Side-chain requirements of a nanobody against a TusA family sulfurtransferase

A binder to the largely helical site on this TusA family sulfurtransferase, from Thermoproteaceae, must deal with aliphatic and aromatic side chains lying among charged ones. The chemical problem is to cover the nonpolar surface without stripping water from charges that then find no partner. The nanobody mutants below are each made from, and compared with, the best design so far, called the incumbent. All structures and all differences in binding are computed, not measured.

Target sequence: MRIVARYSFSRDDSCHKMGLRHPAYILMEHLQRLAPGEAVEAATDDADWALTIETIAKAAGFKVEKRAEGPVAVLLIQKIL

Starting nanobody: QVQLQESGGGLVQAGGSLRLSCAASGRTVSDLSMGWYRQAPGKEREFVATIGRLGITLYADSVKGRFTISRDNAKNTVYLQMNSLKPEDTAVYYCAADEPLPEPSGSDSTKPPDYWGQGTQVTVSS

Predicted complex (target, then binder):
């Protein structure tokens, strides 16, 4: 497994500043380009986005592993095939 | 190259509903990230709701549960359904669109969206 990108963002980014420039939108575009065996990592304290990313990635066939680092959810999203 | 035209604004009483439309031309809405921003007098423009190219939605906390963004690819239009409107929702609402970039640098929150409409006024009276 090779992690090719890491995305980090906070609840403040989601609520106040970014909208269309939110890093999660770019993360989703990156997922579309992963090769088998590659992964991206996402770290956020935004529970809504953590759930959204996990749900969509699983529905699209990615393997998702999740851990907590304090208030931050860390998602490892891997393309298997 | 992309033109965005908003419609559906107006005067409504508190508790009421409005549906804003944003018709796009020059590009297919399914190829863009699109959304709504608003600006009240004397305040900074804030995001309201966005829908990514892949259909993923994001809402400002102040509108969650009351507003719904949606996209109709056949009509090349994005909608904002606004329910349970409050006087603090009074603002000029702008449609915006952006080219999603496939790079990890997408955390640059200082860059404005690529395309904007002219805005439509929403006024919520008590």
């Amino acid at each position: 497994m090779r992690i090719v990108a890491r995305y980090s963002f906070s609840r403040d980014d989601s609520c106040h500043k970014m909208g269309l420039r939110h890093p999660a939108y770019i993360l989703m575009e990156h997922l579309q380009r992963l090769a088998p065996g590659e992964a991206v990592e996402a770290a956020t304290d935004d529970a809504d986005w953590a759930l959204t990313i996990e749900t969509i990635a699983k529905a699209a066939g990615f393997k998702v592993e999740k851990r907590a680092e304090g208030p931050v959810a860390v998602l490892l999203i891997q393309k298997i095939l | 190259q992309v033109q965005l035209q908003e419609s559906g604004g107006g005067l409504v009483q508190a508790g009421g509903s409005l549906r804003l439309s944003c018709a796009a031309s020059g590009r297919t809405v399914s190829d863009l990230s699109m959304g709504w921003y608003r600006q009240a007098p004397g305040k900074e423009r804030e995001f309201v709701a966005t829908i990514g190219r892949l259909g993923i939605t994001l809402y400002a906390d102040s509108v969650k549960g009351r507003f719904t963004i949606s996209r109709d690819n056949a009509k090349n239009t994005v909608y904002l359904q606004m329910n349970s409107l409050k006087p603090e929702d009074t603002a000029v609402y702008y449609c915006a669109a952006d080219e999603p970039l496939p790079e990890p640098s997408g955390s640059d929150s200082t860059k404005p969206p690529d395309y904007w409409g002219q805005g439509t006024q929403v006024t919520v009276s008590s």

Residues are numbered sequentially along each chain, not by an antibody scheme. In the starting model, the binder's CDR2 loop lies against target Tyr25, Met28 and Trp49, its framework meets the loop around target Leu20, and CDR3 reaches target Arg21 and Arg33.

1. The change L54I rearranges a CDR2 leucine that rests against target Gln32. The mutant is inferior by the score, and the starting design remains the incumbent. No reliable bound arrangement emerges, so contacts cannot explain the result, although branching closer to the backbone may suit this loop poorly.

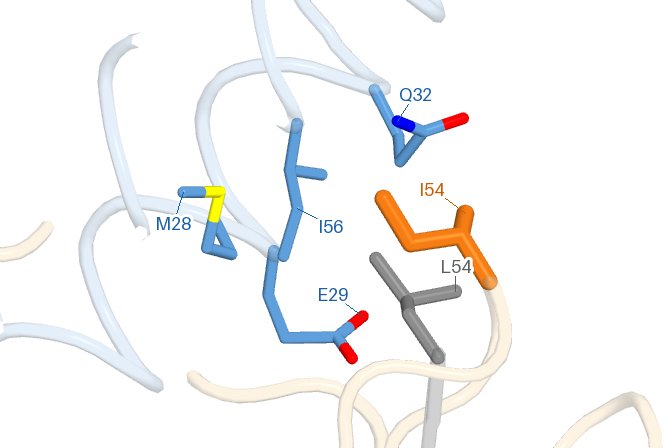
The change L54I near target Met28, Glu29, Gln32 and Ile56, with the old side chain gray, the new one orange and target residues blue. Each close-up shows one of several predicted models, with close polar atoms joined by dashes; only those that persist from model to model count as bonds in the text.

2. In S33H+I56V, the CDR1 serine only grazes target Leu20, while the CDR2 isoleucine contacts target Tyr25, Met28, Trp49 and Ile56. The pair is predicted to be helpful and is carried forward. Binder His33 lies against target Tyr25 and Glu29 and hydrogen-bonds to the latter. Binder Val56 keeps the isoleucine's contacts, including a backbone hydrogen bond to target Tyr25, and adds target Thr52. Either a new partner for the carboxylate or a better nonpolar fit could be responsible.

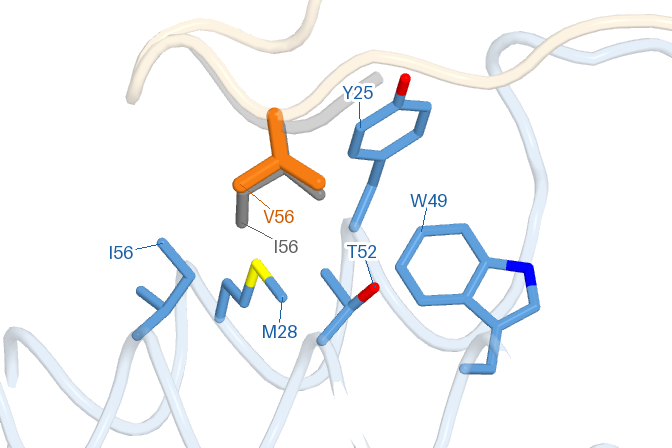
The change I56V among target Tyr25, Met28, Trp49, Thr52 and Ile56.

3. G35S adds a small polar side chain to a CDR1 position in marginal contact with target Leu20. By the score this mutant is far inferior, and it is discarded. It cannot be placed on the target with confidence; possibly there is no room for a side chain beside that leucine.

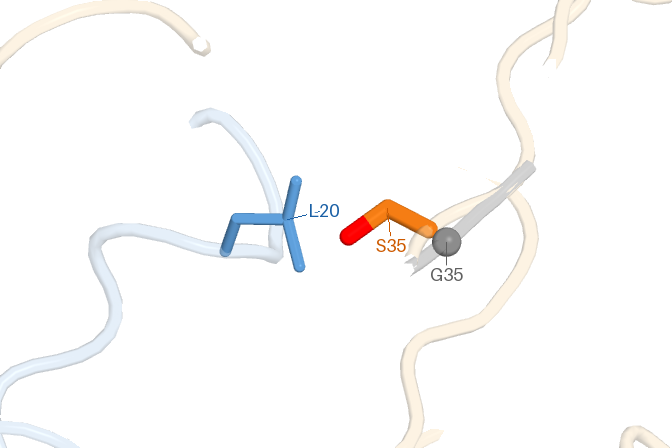
The change G35S beside target Leu20, with the mutant superimposed on the earlier design's pose.

4. G106P replaces a CDR3 glycine that has no persistent contact with the target. The mutant is superior by the score and becomes the incumbent. Pro106 sits against Ala5 and Tyr7 of a target strand. Nearby, the backbones of binder Leu101 and Pro104 gain hydrogen bonds to target Arg33 and His30, respectively, although some packing is lost elsewhere. The ring probably supplies nonpolar surface while restricting the loop to a useful shape.

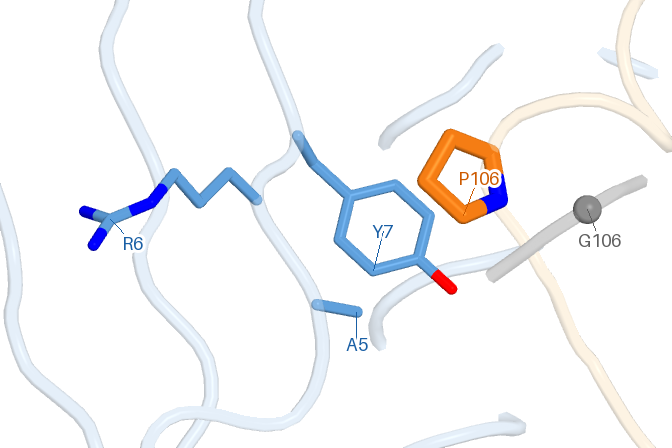
The change G106P near target Ala5, Arg6 and Tyr7, with the old binder superimposed on the new pose.

5. P113Y puts a phenolic side chain in place of a CDR3 proline that leans on target Leu20. The change is predicted to be very harmful and is dropped. With no dependable model of the complex, the cause is uncertain, but tyrosine may crowd the leucine or relax a bend that proline maintains.

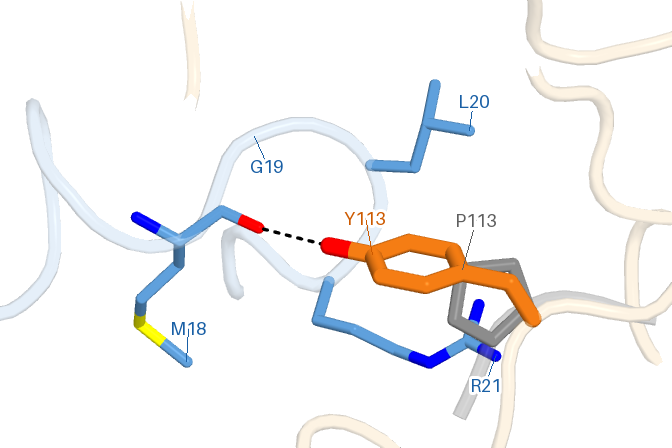
The change P113Y beside target Met18, Gly19, Leu20 and Arg21.

6. T110G removes the side chain of a CDR3 threonine lacking any stable target contact. This is predicted to be helpful, and the mutant takes over as incumbent. Gly110 forms a main-chain hydrogen bond with the main chain of target Arg21, while binder Asp108 and Pro112 give up their backbone bonds to that residue. Glycine's conformational freedom plausibly lets the two chains meet in a better geometry.

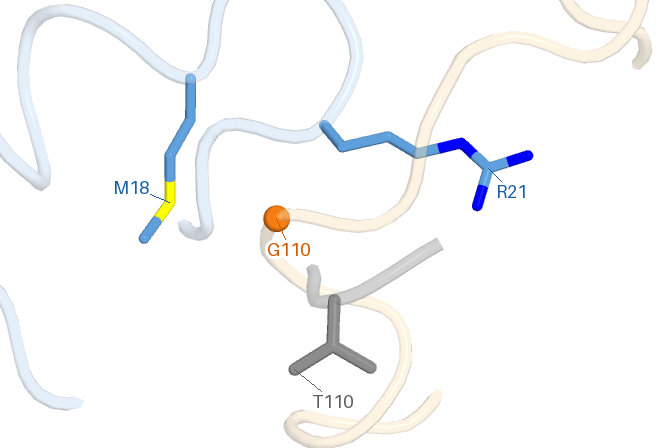
The change T110G near target Met18 and Arg21.

7. M34I+P104H alters a CDR1 methionine that scarcely reaches target Leu20 and a CDR3 proline that lies against target Glu29, His30 and Arg33, with a backbone hydrogen bond to His30. The mutant is far inferior by the score, and neither change is kept. Ile34 remains peripheral, while His104 only brushes target Tyr7, Arg21, Ile26 and His30. Loss of the proline's fit against the helix is the likelier cause, though this pair does not isolate it.

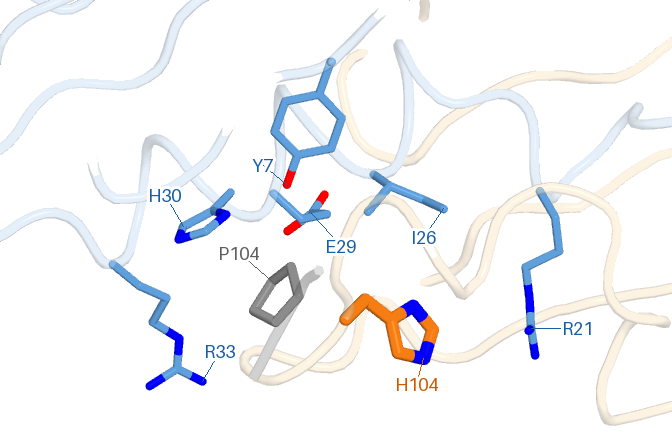
The change P104H among target Tyr7, Arg21, Ile26, Glu29, His30 and Arg33.

8. L58H+S109W replaces a CDR2 leucine nestled against target His22, Tyr25 and Trp49, and a CDR3 serine touching target Pro23. Together they are predicted to be harmful, so the incumbent stands. His58 retains only target Trp49, whereas Trp109 contacts target Met18 as well as Pro23. A polar imidazole may cover the aromatic patch less well than leucine, but the bulky tryptophan could also contribute.

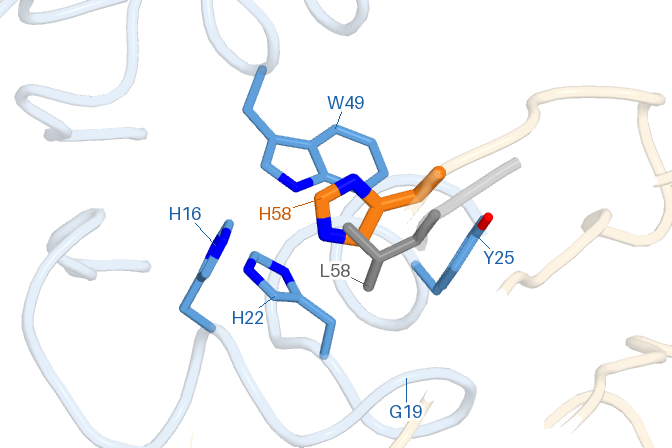
The change L58H near target His16, Gly19, His22, Tyr25 and Trp49.

9. G35N+A97K enlarges two small residues, in CDR1 and CDR3, that both lie at the edge of contact with target Leu20. The combination is predicted to be strongly harmful and is rejected. No trustworthy complex is obtained. Crowding at binder position 35 would agree with the serine mutant, and a lysine charge beside the target's leucine could add a separate penalty.

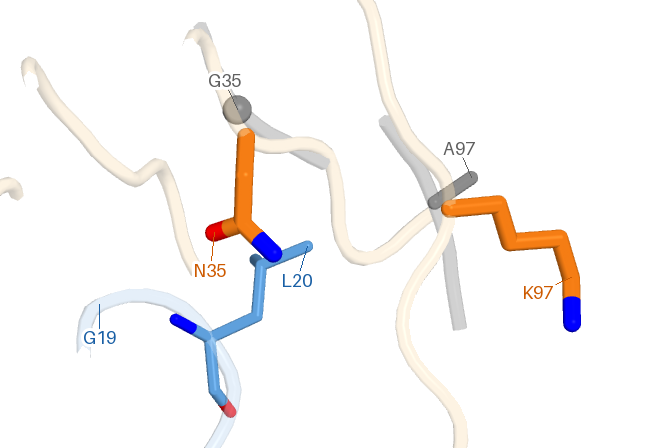
The changes G35N+A97K beside target Gly19 and Leu20, with the mutant superimposed on the earlier design's pose.

10. P104Y alone exchanges the proline that meets target Glu29, His30 and Arg33. The result is far inferior by the score, and proline stays. Tyr104 touches the same residues and also target Ile26, but lacks the backbone hydrogen bond to His30. Since histidine also lost that bond, the position seems to depend on proline's backbone geometry more than on side-chain area.

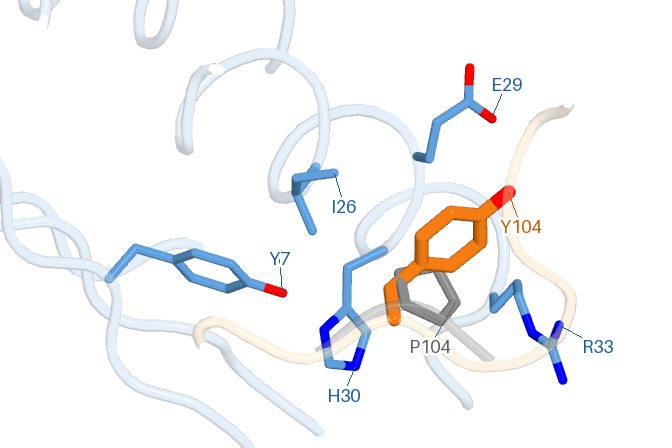
The change P104Y among target Tyr7, Ile26, Glu29, His30 and Arg33.

11. R53W+P104Y combines the same proline replacement with a change to a CDR2 arginine, which forms a salt bridge with target Glu29 and a hydrogen bond with target Gln32. The pair is predicted to be very harmful and is set aside. Its placement on the target is uncertain. Because P104Y alone carries a large penalty, the tryptophan's share cannot be judged.

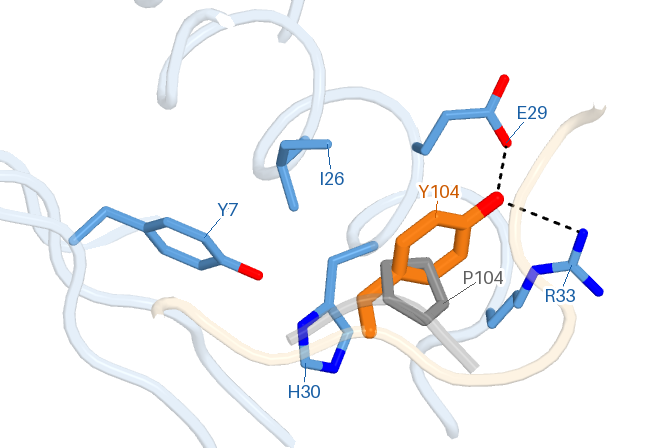
The P104Y change of the double mutant, with target Tyr7, Ile26, Glu29, His30 and Arg33.

12. S109F substitutes an aromatic ring for the serine next to target Pro23. By the score the mutant is inferior, leaving the incumbent in place. Phe109 reaches target Tyr7, Met18, Pro23 and Ile26, so the contacts do not explain the decline. As may be true of tryptophan here, the large ring could strain the surrounding loop.

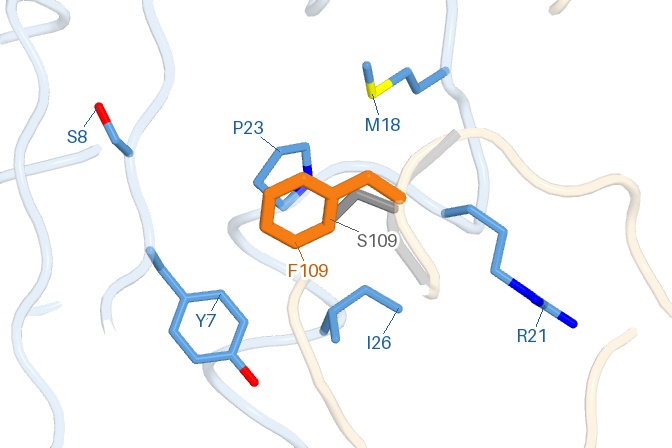
The change S109F among target Tyr7, Ser8, Met18, Arg21, Pro23 and Ile26.

13. R53Q puts a neutral amide in place of the arginine that engages target Glu29 and Gln32. The change is predicted to be harmful and is not retained. Gln53 makes no salt bridge and only skims target Gln32. This single change suggests that arginine's charge and reach both matter on this face of the helix.

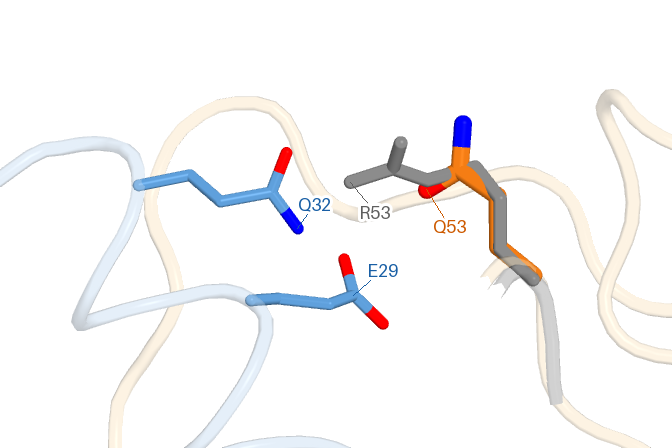
The change R53Q beside target Glu29 and Gln32.

14. P106D introduces a carboxylate where the binder's proline covers target Ala5 and Tyr7. This mutant is far inferior by the score and goes no further. Asp106 contacts only the tyrosine, and binder Asp108 loses its contact with target Ile26. A charged group is probably costly against this nonpolar surface, and the loop also gives up the ring's restraint.

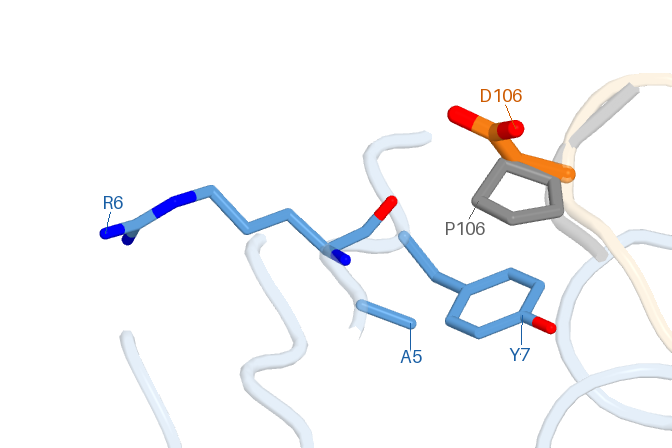
The change P106D near target Ala5, Arg6 and Tyr7.

15. L58S shortens the leucine lying against target His22, Tyr25 and Trp49 to a small alcohol. It is predicted to be severely harmful, and leucine is kept. The nanobody is modelled in a different orientation, with Ser58 hydrogen-bonded to target Arg6. The shift suggests that nonpolar contact with the aromatic patch helps to hold the incumbent's arrangement.

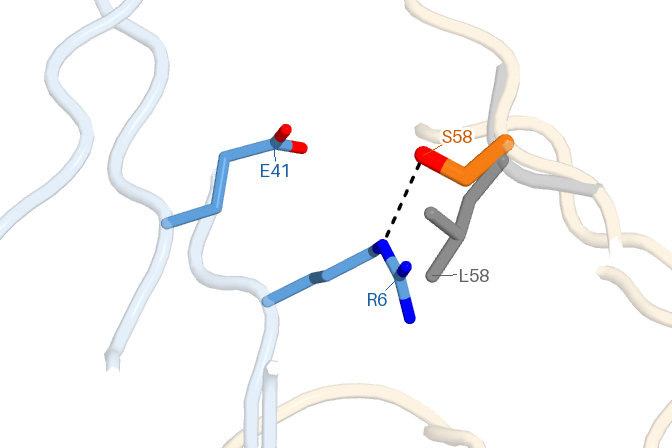
The change L58S with target Arg6 and Glu41, the old binder superimposed on the new pose.

16. H33T+K111L replaces the histidine hydrogen-bonded to target Glu29 and a CDR3 lysine in faint contact with target Arg21. The pair is predicted to be harmless but offers no clear gain, so the incumbent is unchanged. Thr33 rests on target Leu20, and Leu111 stays marginal. Binder Thr50 loses its hydrogen bonds to target Tyr25, while binder Asp98 and Glu99 gain contacts with target Arg21. These losses and gains may roughly cancel.

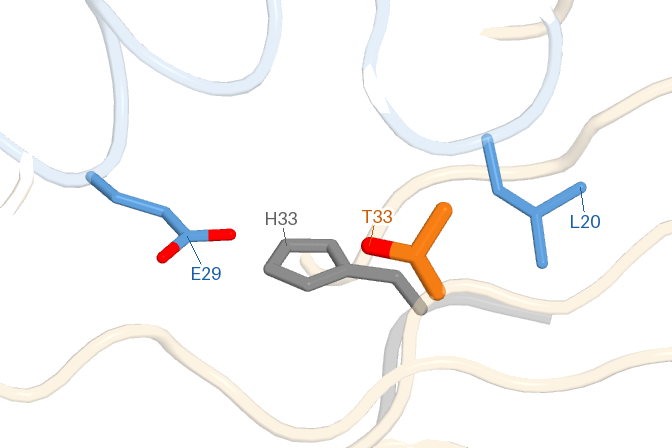
The change H33T near target Leu20 and Glu29.

17. L58N offers an amide of about leucine's size at the position facing target His22, Tyr25 and Trp49. The mutant is far inferior by the score and is not adopted. The binder again sits differently, with Asn58 hydrogen-bonded to target Arg6 and Glu41. Taken with the serine and histidine mutants, this implies that the patch needs nonpolar character and that size alone is insufficient.

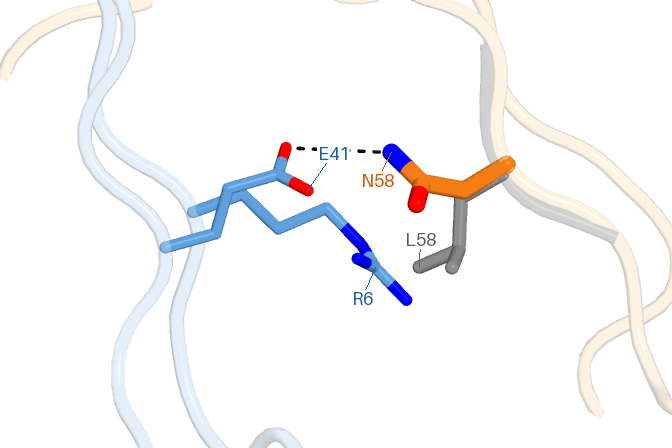
The change L58N with target Arg6 and Glu41, the old binder superimposed on the new pose.

18. R53T+K111Y exchanges the arginine paired with target Glu29 and Gln32 and the lysine that grazes target Arg21. The changes are predicted to be very harmful together, and the incumbent holds. Thr53 makes no lasting target contact, and Tyr111 is as peripheral as the lysine. The missing salt bridge probably contributes, as with glutamine, but the larger penalty cannot be assigned to either change alone.

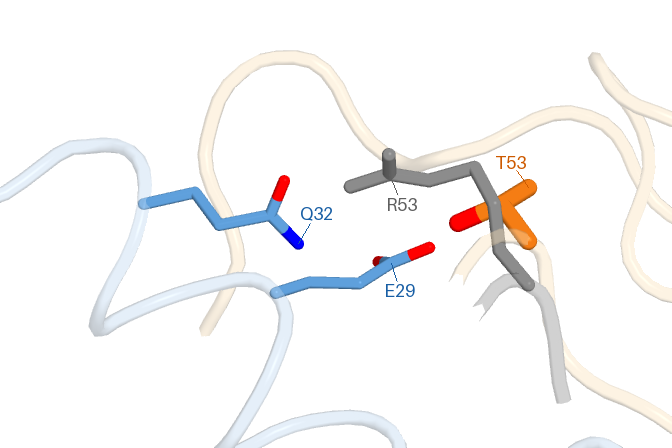
The change R53T beside target Glu29 and Gln32.

The best design overall is mutant 6, which carries S33H+I56V+G106P+T110G. It is far superior to the start by the score, and its interface is predicted with moderate confidence.

Final sequence: QVQLQESGGGLVQAGGSLRLSCAASGRTVSDLHMGWYRQAPGKEREFVATIGRLGVTLYADSVKGRFTISRDNAKNTVYLQMNSLKPEDTAVYYCAADEPLPEPSPSDSGKPPDYWGQGTQVTVSS

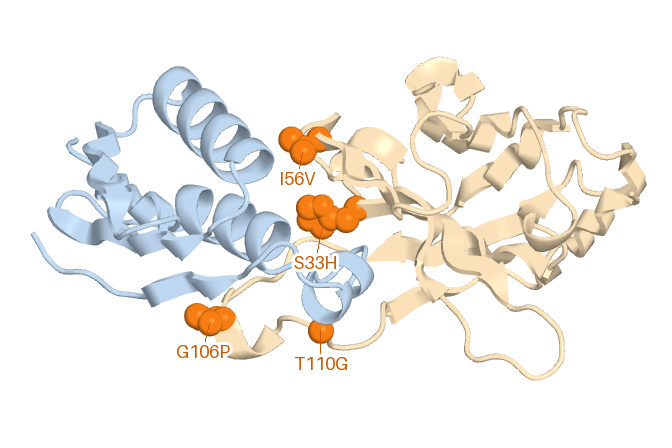
The whole final complex, with the target pale blue, the binder pale orange and side chains that differ from the start as orange spheres.

The predictions favor a binder that covers the target's Tyr25 and Trp49 with aliphatic side chains, here Val56 and especially Leu58. At the polar margins they favor binder Arg53, long and positive, opposite target Glu29. Binder His33 also bonds to that glutamate, although it can be exchanged, along with Lys111, at no evident cost. Binder Asp98 and Asp114 pair with target Arg21, and binder Tyr37, Phe47 and Thr50 surround target Gly19 and Leu20, but these roles rest on the modelled structure alone, since none was varied.

In CDR3 the predictions favor residues that set backbone shape: Pro104 against the target helix, Pro106 against the strand, Pro113 on target Leu20, and Gly110 where the main chains meet. They weigh against adding a side chain at binder position 35, placing polar residues at 58 or aspartate at 106, removing the charge at 53, and introducing aromatic bulk at 104, 109 or 113, even where the larger ring touches more of the target.